# Tuning a nanobody against HPr, round by round

The starting design was a 118-residue nanobody aimed at the phosphocarrier protein HPr from Verrucomicrobiota. All structures and changes in binding here were predicted, and none was measured.

Target: MSENSQSENNSGFNSFTLEVSNKMGVHARPAAMIVRITSRYDGEIWVTKEDERINAKSIMGIMMLAAAKGTQLKFETKCQHHEEFQSEMTELFTSKFQDE

Starting nanobody: EVQLVESGGGLVQPGGSLRLSCTASGMILSIDAMGWYRQAPGNQRELAATITRLGFKIYADSVKGRFTISRDKNTVYLQMNSLKPEDTAVYYCHLDAFWTPADDGEYWGQGTQVTVSS

The two are predicted to dock like this:
């Protein structure tokens, strides 16, 4: 169920959505690869599965999403290099976390 | 085994320039990012500059416009111009390479001291 009210300020955030396409989903290795990317960027980076929004720089937060294959993950960024971040994450997800 | 060999640090006057280099050797399947982090006394290690596999150059705000990163194969260079005393730190080469469950793919150099002082 989606909520219509937005208590979070979307001004200044850039967002995009990526689909988990690897067989095993976002377990420890994909989570670590995500955090290595998010940690290179200054500023706020959030990821949301359904209604659960967590800090994308937290490996434990990402693992707790338990995102399986087919899951849609929404990233929200407030940082200088947001286009570069989106490109890196897109490549990671489309390569199935470099799974071949 | 992957090894990082750094060079180019030293003592320089404010306003001066230094060029750091770091070469990665060993079996490297892919490079996701390669660059430099720095750590001043009493501070946490922070990104200075890195270049990603896609060719994006990412700089900390404090060095933007003064530092230029470039890469030629397994060697990364950091040109540091208009140096300030605040740039004094140990600079560590950082390699983020292909990751597997048996190898996290993250490597660090030994560090090279950069000191900006009259």
């Amino acid at each position: 169920m989606s909520e219509n009210s937005q208590s979070e300020n979307n001004s200044g955030f850039n967002s995009f959505t990526l689909e988990v396409s690897n067989k095993m989903g976002v377990h420890a290795r994909p989570a670590a690869m995500i955090v290595r990317i998010t940690s290179r960027y200054d500023g706020e980076i959030w990821v949301t599965k359904e209604d659960e929004r967590i800090n994308a720089k937290s490996i434990m937060g990402i693992m707790m999403l338990a995102a399986a294959k087919g899951t849609q993950l929404k990233f929200e960024t407030k940082c200088q290099h947001h286009e570069e971040f989106q490109s890196e994450m897109t490549e990671l997800f489309t390569s199935k976390f470099q799974d071949e | 085994e992957v090894q990082l060999v750094e060079s180019g640090g030293g003592l320089v006057q404010p306003g001066g320039s230094l060029r750091l280099s770091c070469t990665a050797s060993g079996m490297i399947l892919s490079i996701d990012a390669m660059g430099w982090y720095r750590q001043a006394p009493g501070n946490q290690r922070e990104l200075a500059a890195t270049i990603t596999r896609l060719g994006f150059k990412i700089y900390a705000d404090s060095v933007k416009g003064r530092f230029t990163i470039s890469r030629d194969k397994n060697t990364v260079y950091l040109q540091m111009n208009s140096l300030k005393p605040e740039d004094t730190a140990v600079y560590y080469c950082h390699l983020d390479a292909f990751w597997t469950p048996a190898d996290d793919g993250e490597y660090w150099g030994q560090g090279t001291q950069v000191t900006v002082s009259s």

Numbering runs sequentially along each chain, without an antibody scheme. In CDR2, Thr52, Leu54 and Phe56 lay against an acidic target helix, Arg53 formed a salt bridge with its Glu91, and Ile58 rested on target Tyr41 and His81. CDR3 faced a basic helix, where Asp96 paired with target Arg36 and Arg40, and Trp99 leaned on target Arg29 and Arg36.

Every replacement was made in the nanobody, on the baseline, meaning the best design so far.

## Round 1

This round combined Phe56→Asn, Tyr59→Glu and Gly105→Ala. Phe56 had packed on target Glu84 and Ser87, while Tyr59 grazed target His81 and Gly105 grazed target Arg36.

Here's the deal with this variant: it was predicted to bind worse. No reliable pose emerged, but losing two CDR2 rings may have cost packing.

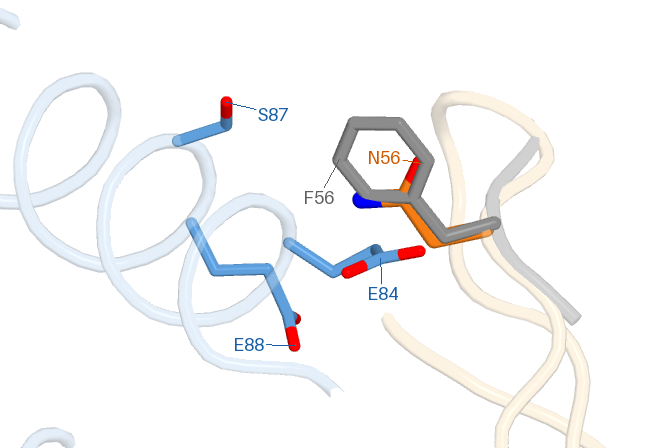
Phe56→Asn overlaid on the baseline pose near target Glu84, Ser87 and Glu88, with the old side chain gray, the new one orange and target residues blue. Here and below, any dashes link polar atoms that lie close in one sampled model; only those that persist from model to model count as bonds in the text.

## Round 2

Phe56→Asn was paired with Asp104→Glu in CDR3, where Asp104 had made a backbone hydrogen bond to target Arg36.

Relative to the baseline, the pair weakened the predicted association. The pose was uncertain. Both variants carrying Asn56 had now fallen short, suggesting that a small amide was a poor substitute for the ring.

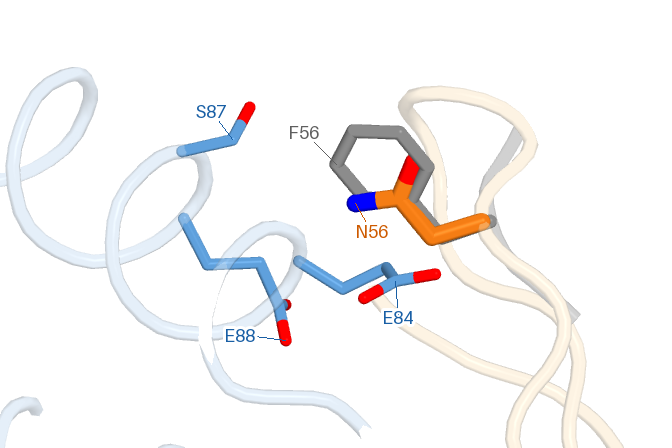
Phe56→Asn beside target Glu84, Ser87 and Glu88.

## Round 3

Phe56→Val came with Asp32→Asn in CDR1, where Asp32 had brushed target Arg40 and Gln98.

In this variant, modelled recognition was about equal to the baseline's, so nothing was kept. Val56 packed on target His81 and Glu84, and Asn32 brushed target Glu88. Thr52 and Leu54 traded their packing on target Glu88 and Glu91 for Glu84, with Thr52 adding a hydrogen bond. The gains and losses apparently balanced.

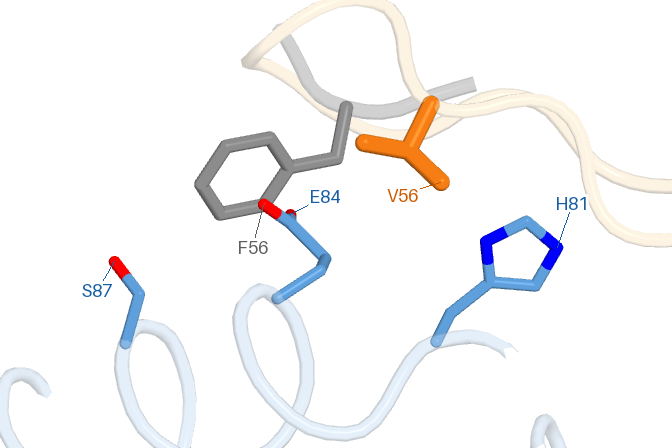
Phe56→Val with target His81, Glu84 and Ser87.

## Round 4

The replacements were Arg53→Ser and Phe98→Tyr. Arg53 had bridged to target Glu91, while Phe98 in CDR3 only skimmed target Arg29 and Gln98.

Following these changes, the nanobody was expected to bind more weakly. It could not be placed reliably, but serine cannot form that salt bridge, a plausible cost.

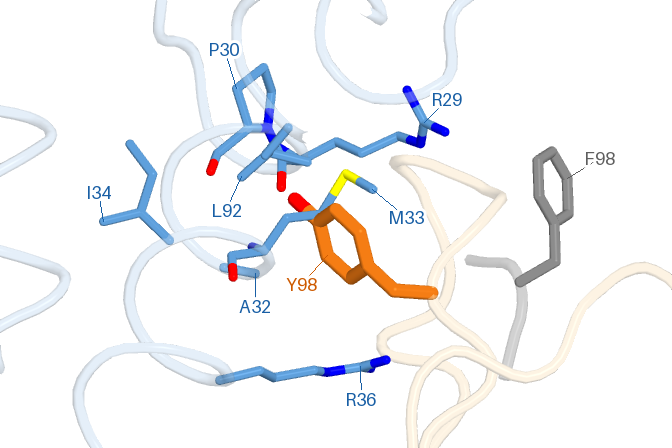
Phe98→Tyr overlaid on the baseline pose near target Arg29, Ala32, Met33 and Arg36.

## Round 5

Asp32→Asn was combined with Glu106→Ala in CDR3. The old residues had lightly touched target Arg40 and Gln98, and target Arg36, respectively.

This one came out as a worse predicted binder, with no dependable pose. Removing two negative charges near target arginines may have reduced the attraction.

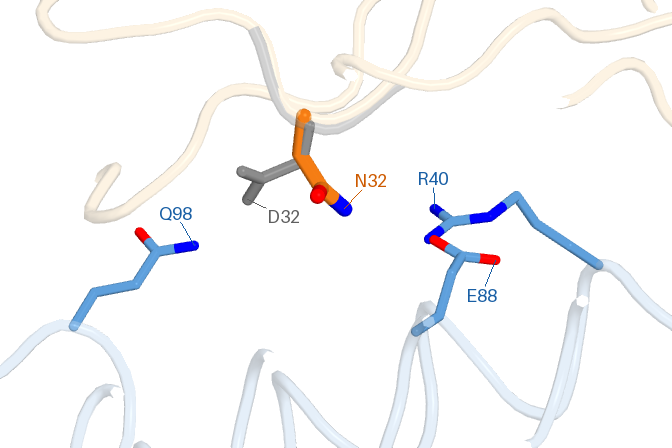
Asp32→Asn overlaid on the baseline pose near target Arg40, Glu88 and Gln98.

## Round 6

Leu54→Ile, Asp96→Val and Phe98→Trp went in together. Leu54 had packed on target Glu91, Asp96 had paired with target Arg36 and Arg40, and Phe98 had been peripheral.

Against the baseline, the computed association weakened and the pose was unresolved. Losing the salt bridges of Asp96 was my main suspect, although that replacement was not isolated.

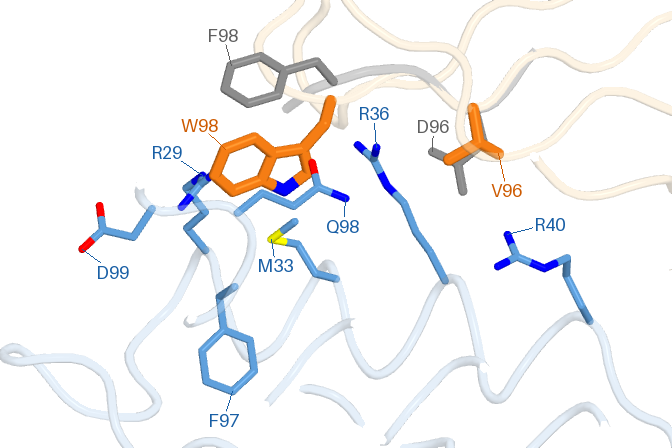
Phe98→Trp and Asp96→Val overlaid on the baseline pose near target Arg29, Met33, Arg36 and Arg40.

## Round 7

Asp32→Glu lengthened the acid near target Arg40, and Phe56→Gln replaced the ring on target Glu84 and Ser87.

Predicted recognition was poorer than the baseline's, without a trustworthy pose. As with asparagine, an amide at position 56 perhaps packed less well.

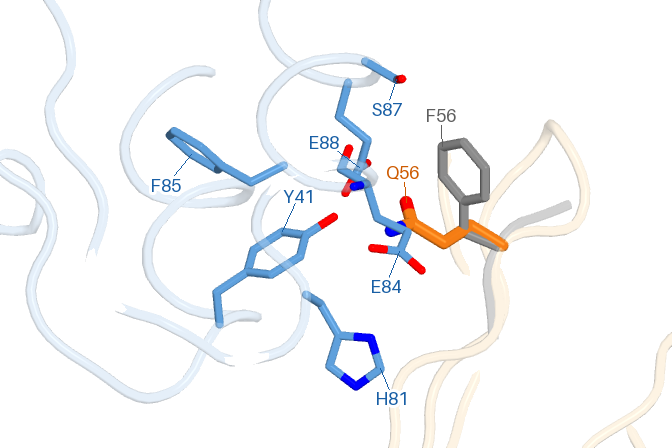
Phe56→Gln overlaid on the baseline pose near target His81, Glu84, Ser87 and Glu88.

## Round 8

Arg53→Thr changed the partner of target Glu91, and Ala97→Asp changed a CDR3 residue that had grazed target Arg36.

Afterward, the nanobody was modelled as binding more weakly, in no settled orientation. This echoed round 4 and suggested that the charge at position 53 mattered.

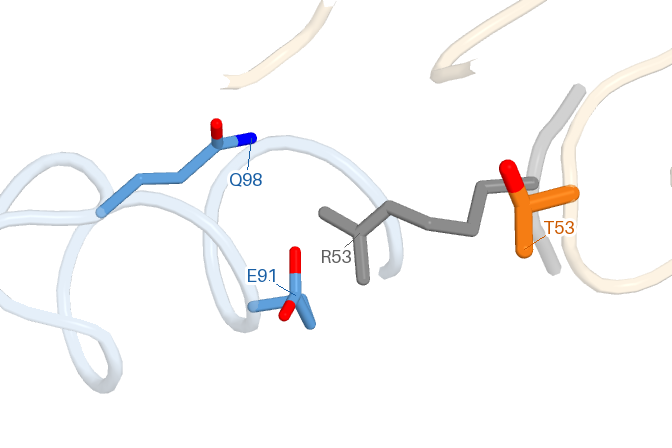
Arg53→Thr overlaid on the baseline pose near target Glu91 and Gln98.

## Round 9

Phe56→His came with Pro101→Arg. Phe56 had covered target Glu84 and Ser87, and Pro101 in CDR3 had skimmed target Arg29.

The upshot was better predicted binding, and this became the baseline. His56 packed on target Glu84, while Arg101 made no lasting contact. A polar ring may have suited the acidic surface, though removing proline could also have reshaped CDR3.

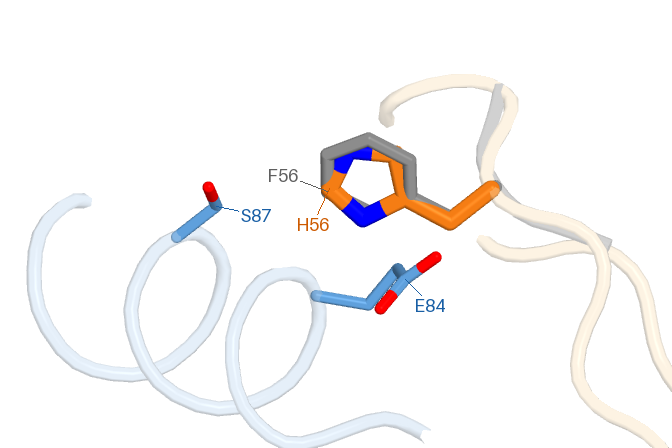
Phe56→His with target Glu84 and Ser87.

## Round 10

Next came Tyr59→Phe and Gly105→Glu. In the new baseline, Tyr59 made a backbone hydrogen bond to target His81, and Gly105 just reached target Arg36.

Relative to that baseline, the pair strengthened the predicted association, and both were kept. Phe59 made backbone hydrogen bonds to target Gln80 and His81. Glu105 gained a salt bridge and a backbone hydrogen bond with target Arg36, so charge pairing probably contributed.

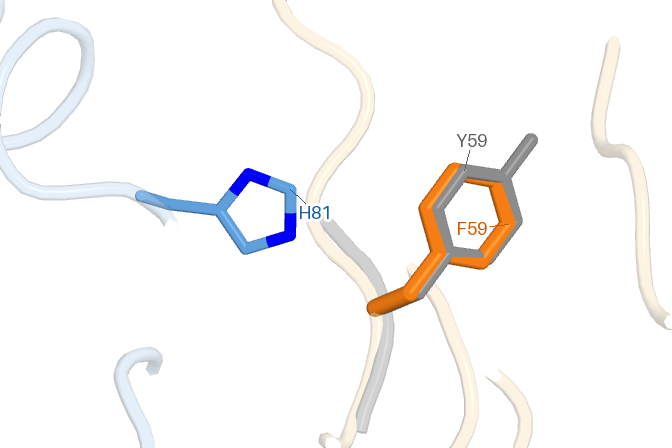
Tyr59→Phe beside target His81.

## Round 11

This round tried Leu54→Lys and Ile58→Trp. By now, Leu54 packed on target Ser87, Glu88 and Glu91, and Ile58 on target Tyr41, His81 and Glu84.

Computed recognition was far poorer, with no credible pose. Tryptophan may have been too bulky, and lysine may have sacrificed leucine's fit despite the nearby acids.

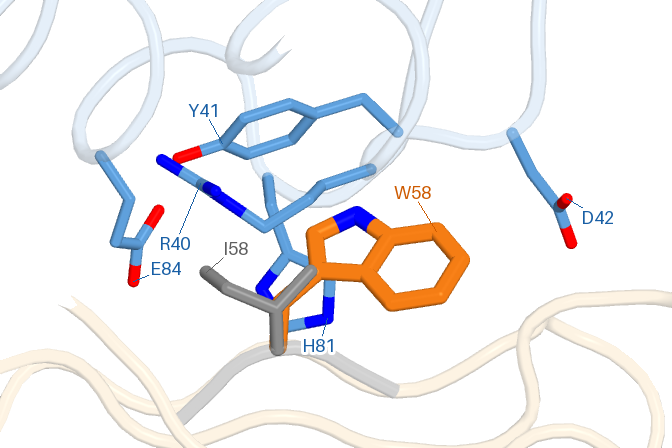
Ile58→Trp overlaid on the baseline pose near target Tyr41, His81 and Glu84.

## Round 12

Lys57→Gln accompanied Ile58→Val. Lys57 had only brushed target His81, beside the well-packed Ile58.

Following these replacements, the nanobody was predicted to bind far more weakly, and its placement was unclear. Valine is one carbon smaller than isoleucine, which might have left a gap.

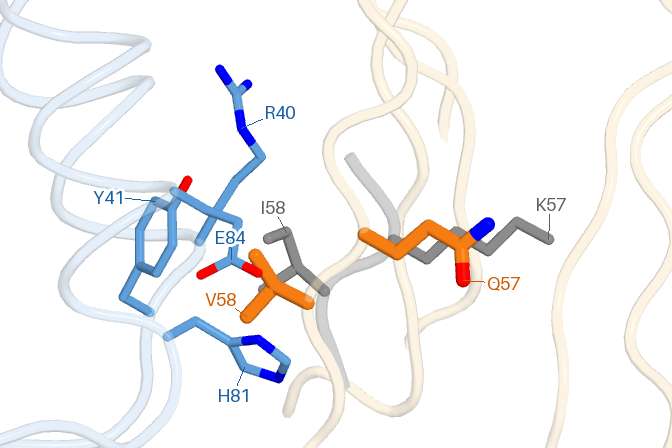
Ile58→Val and Lys57→Gln overlaid on the baseline pose near target Tyr41, His81 and Glu84.

## Round 13

Lys57→Gln and Ile58→Val were joined by Phe98→Ile. In this baseline, Phe98 packed on target Arg29, Ala32, Met33 and Arg36, with a backbone hydrogen bond to Arg29.

Bottom line: the trio was expected to bind far worse. No convincing pose was found, and Ile98 evidently did not rescue the previous pair.

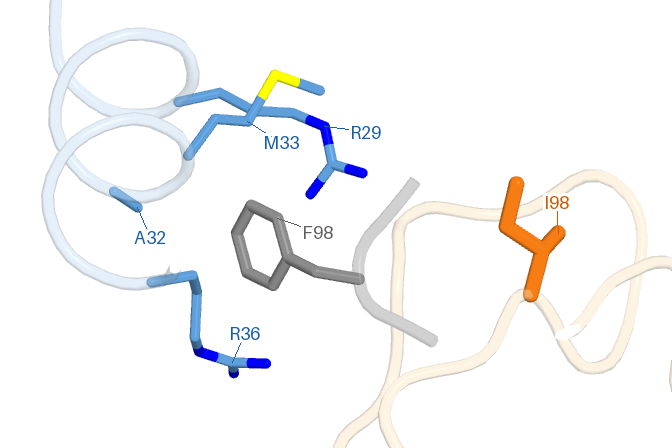
Phe98→Ile overlaid on the baseline pose near target Arg29, Ala32, Met33 and Arg36.

## Round 14

Ile58→Val and Phe98→Ile were tried by themselves, altering the packing on target Tyr41 and on the basic helix.

Compared with the baseline, they greatly weakened the modelled association, leaving the pose undefined. Val58 was the common thread through rounds 12 to 14.

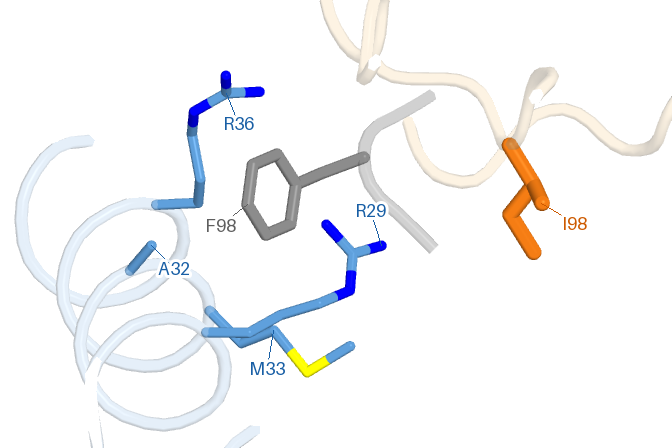
Phe98→Ile overlaid on the baseline pose beside target Arg29, Ala32, Met33 and Arg36.

## Round 15

The set was Ala33→Trp, Leu54→Asn and Arg101→Tyr. Ala33 in CDR1 had packed on target Arg40, Leu54 had lain along the acidic helix, and Arg101 had grazed target Arg29.

Predicted recognition was much poorer, without a reliable pose. Crowding at position 33 or lost nonpolar packing at 54 could explain it.

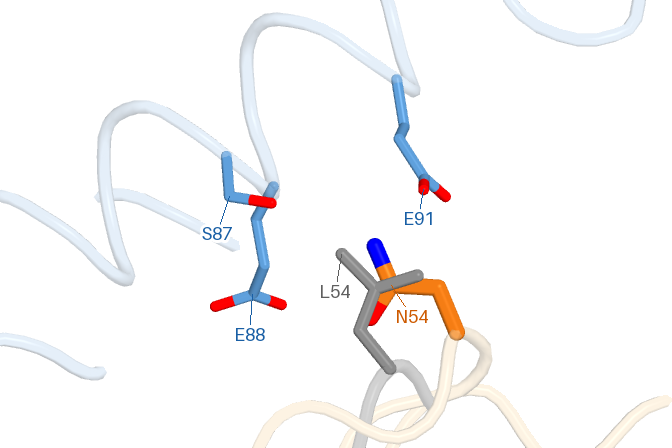
Leu54→Asn with target Ser87, Glu88 and Glu91.

## Round 16

Ile58→Val and Phe98→Ile, at the same packing sites, were combined with Asp103→Glu. Asp103 in CDR3 had no persistent target contact.

With these changes, computed binding was far weaker and the pose again uncertain. The longer acid apparently could not compensate.

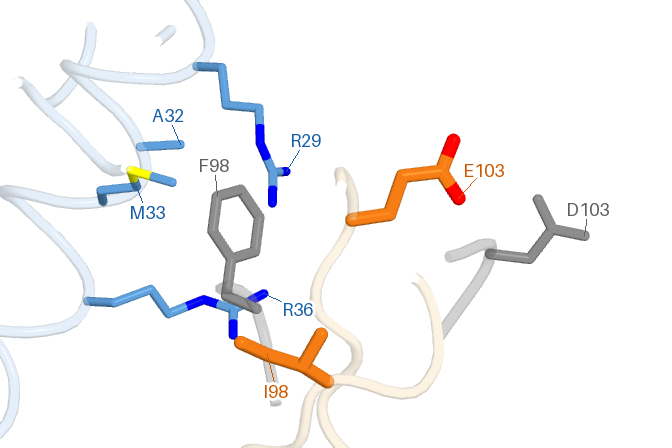
Phe98→Ile and Asp103→Glu overlaid on the baseline pose, with target Arg29, Ala32, Met33 and Arg36.

## Round 17

This round combined Ile28→Asp, Lys57→Gln and Phe98→Ile. Ile28 in CDR1 had no regular target contact, Lys57 brushed target His81, and Phe98 lay on the basic helix.

Here's how it went: the variant was predicted to bind far better and became the baseline. Asp28 stayed clear of the target, and Gln57 still brushed His81. Ile98 kept the backbone bond to target Arg29 and packed on Ala32, Met33 and Arg36. These contacts did not explain the gain. Round 13 differed only in having Val58 and lacking Asp28, so one or both of those positions mattered greatly.

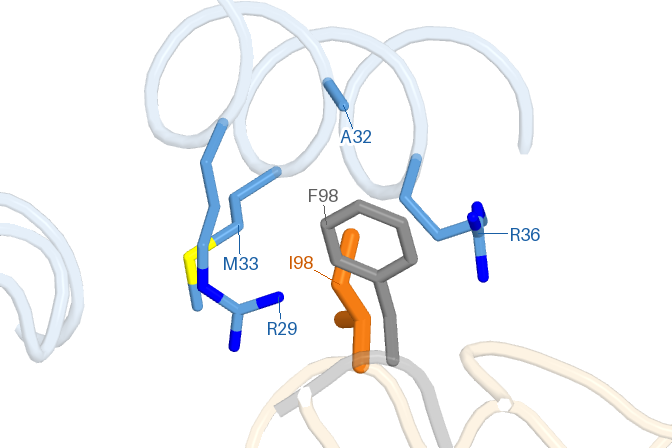
Phe98→Ile with target Arg29, Ala32, Met33 and Arg36.

## Round 18

Ile58→Val was paired with Ala102→Val in CDR3. Ile58 had packed on target Tyr41, His81 and Glu84, while Ala102 skimmed target Arg29.

Relative to the baseline, the predicted association weakened sharply. Val102 still skimmed Arg29, but Val58 held only Tyr41 and His81. The lost packing on Glu84 was a likely cause.

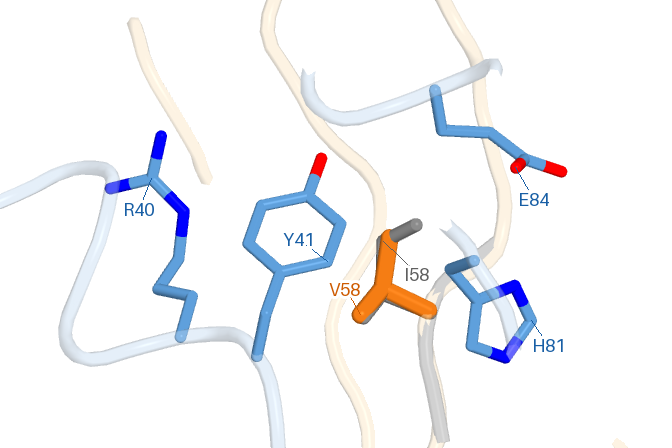
Ile58→Val with target Arg40, Tyr41, His81 and Glu84.

## Round 19

Ala102→Val, near target Arg29, came with Asp32→Asn and Met34→Thr. Neither CDR1 residue had a sustained target contact in this baseline.

Modelled recognition was about equal to the baseline's, which stayed. The contacts at all three positions were unchanged. Val102 thus seemed tolerated, pointing to Val58 as the problem in round 18.

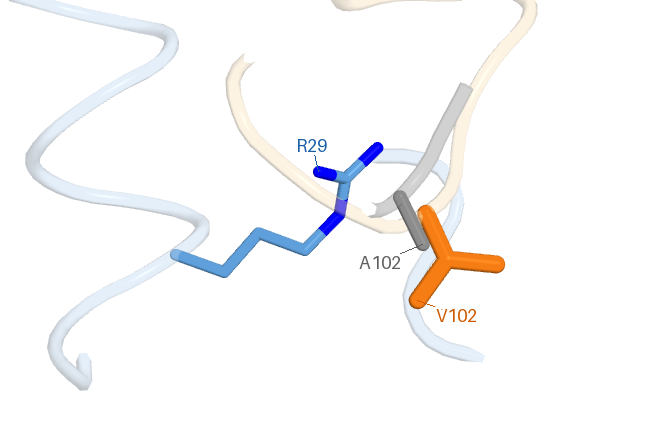
Ala102→Val beside target Arg29.

## What this target wants

The best design came from round 17 and carried Ile28→Asp, Phe56→His, Lys57→Gln, Tyr59→Phe, Phe98→Ile, Pro101→Arg and Gly105→Glu. It was predicted to bind far better than the start, with moderate confidence in its interface.

Final nanobody: EVQLVESGGGLVQPGGSLRLSCTASGMDLSIDAMGWYRQAPGNQRELAATITRLGHQIFADSVKGRFTISRDKNTVYLQMNSLKPEDTAVYYCHLDAIWTRADDEEYWGQGTQVTVSS

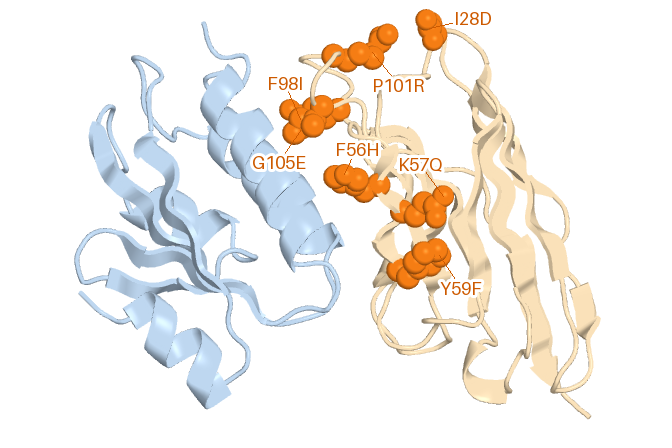
The final complex, with the target pale blue, the nanobody pale orange and side chains that differ from the start as orange spheres.

Since replacements came in groups, these preferences are inferences. Facing the basic helix, the predictions favored acids: Asp96 paired with target Arg36 and Arg40, Glu105 with Arg29 and Arg36, and Glu106 with Arg36. Alongside them, nonpolar Ile98 and Trp99 packed on target Met33, with Trp99 also reaching target Glu91, Leu92, Ser95 and Gln98.

Along the acidic helix, they favored positively charged Arg53 opposite target Glu91, nonpolar Leu54, and a ring such as His56 on target Glu84. The clearest preference was for Ile58 against target Tyr41, His81 and Glu84.

The predictions argued against shrinking or greatly enlarging Ile58, putting amides at 56 or polar side chains at 54, adding bulk at 33, and removing the charges at 53, 96 or 106.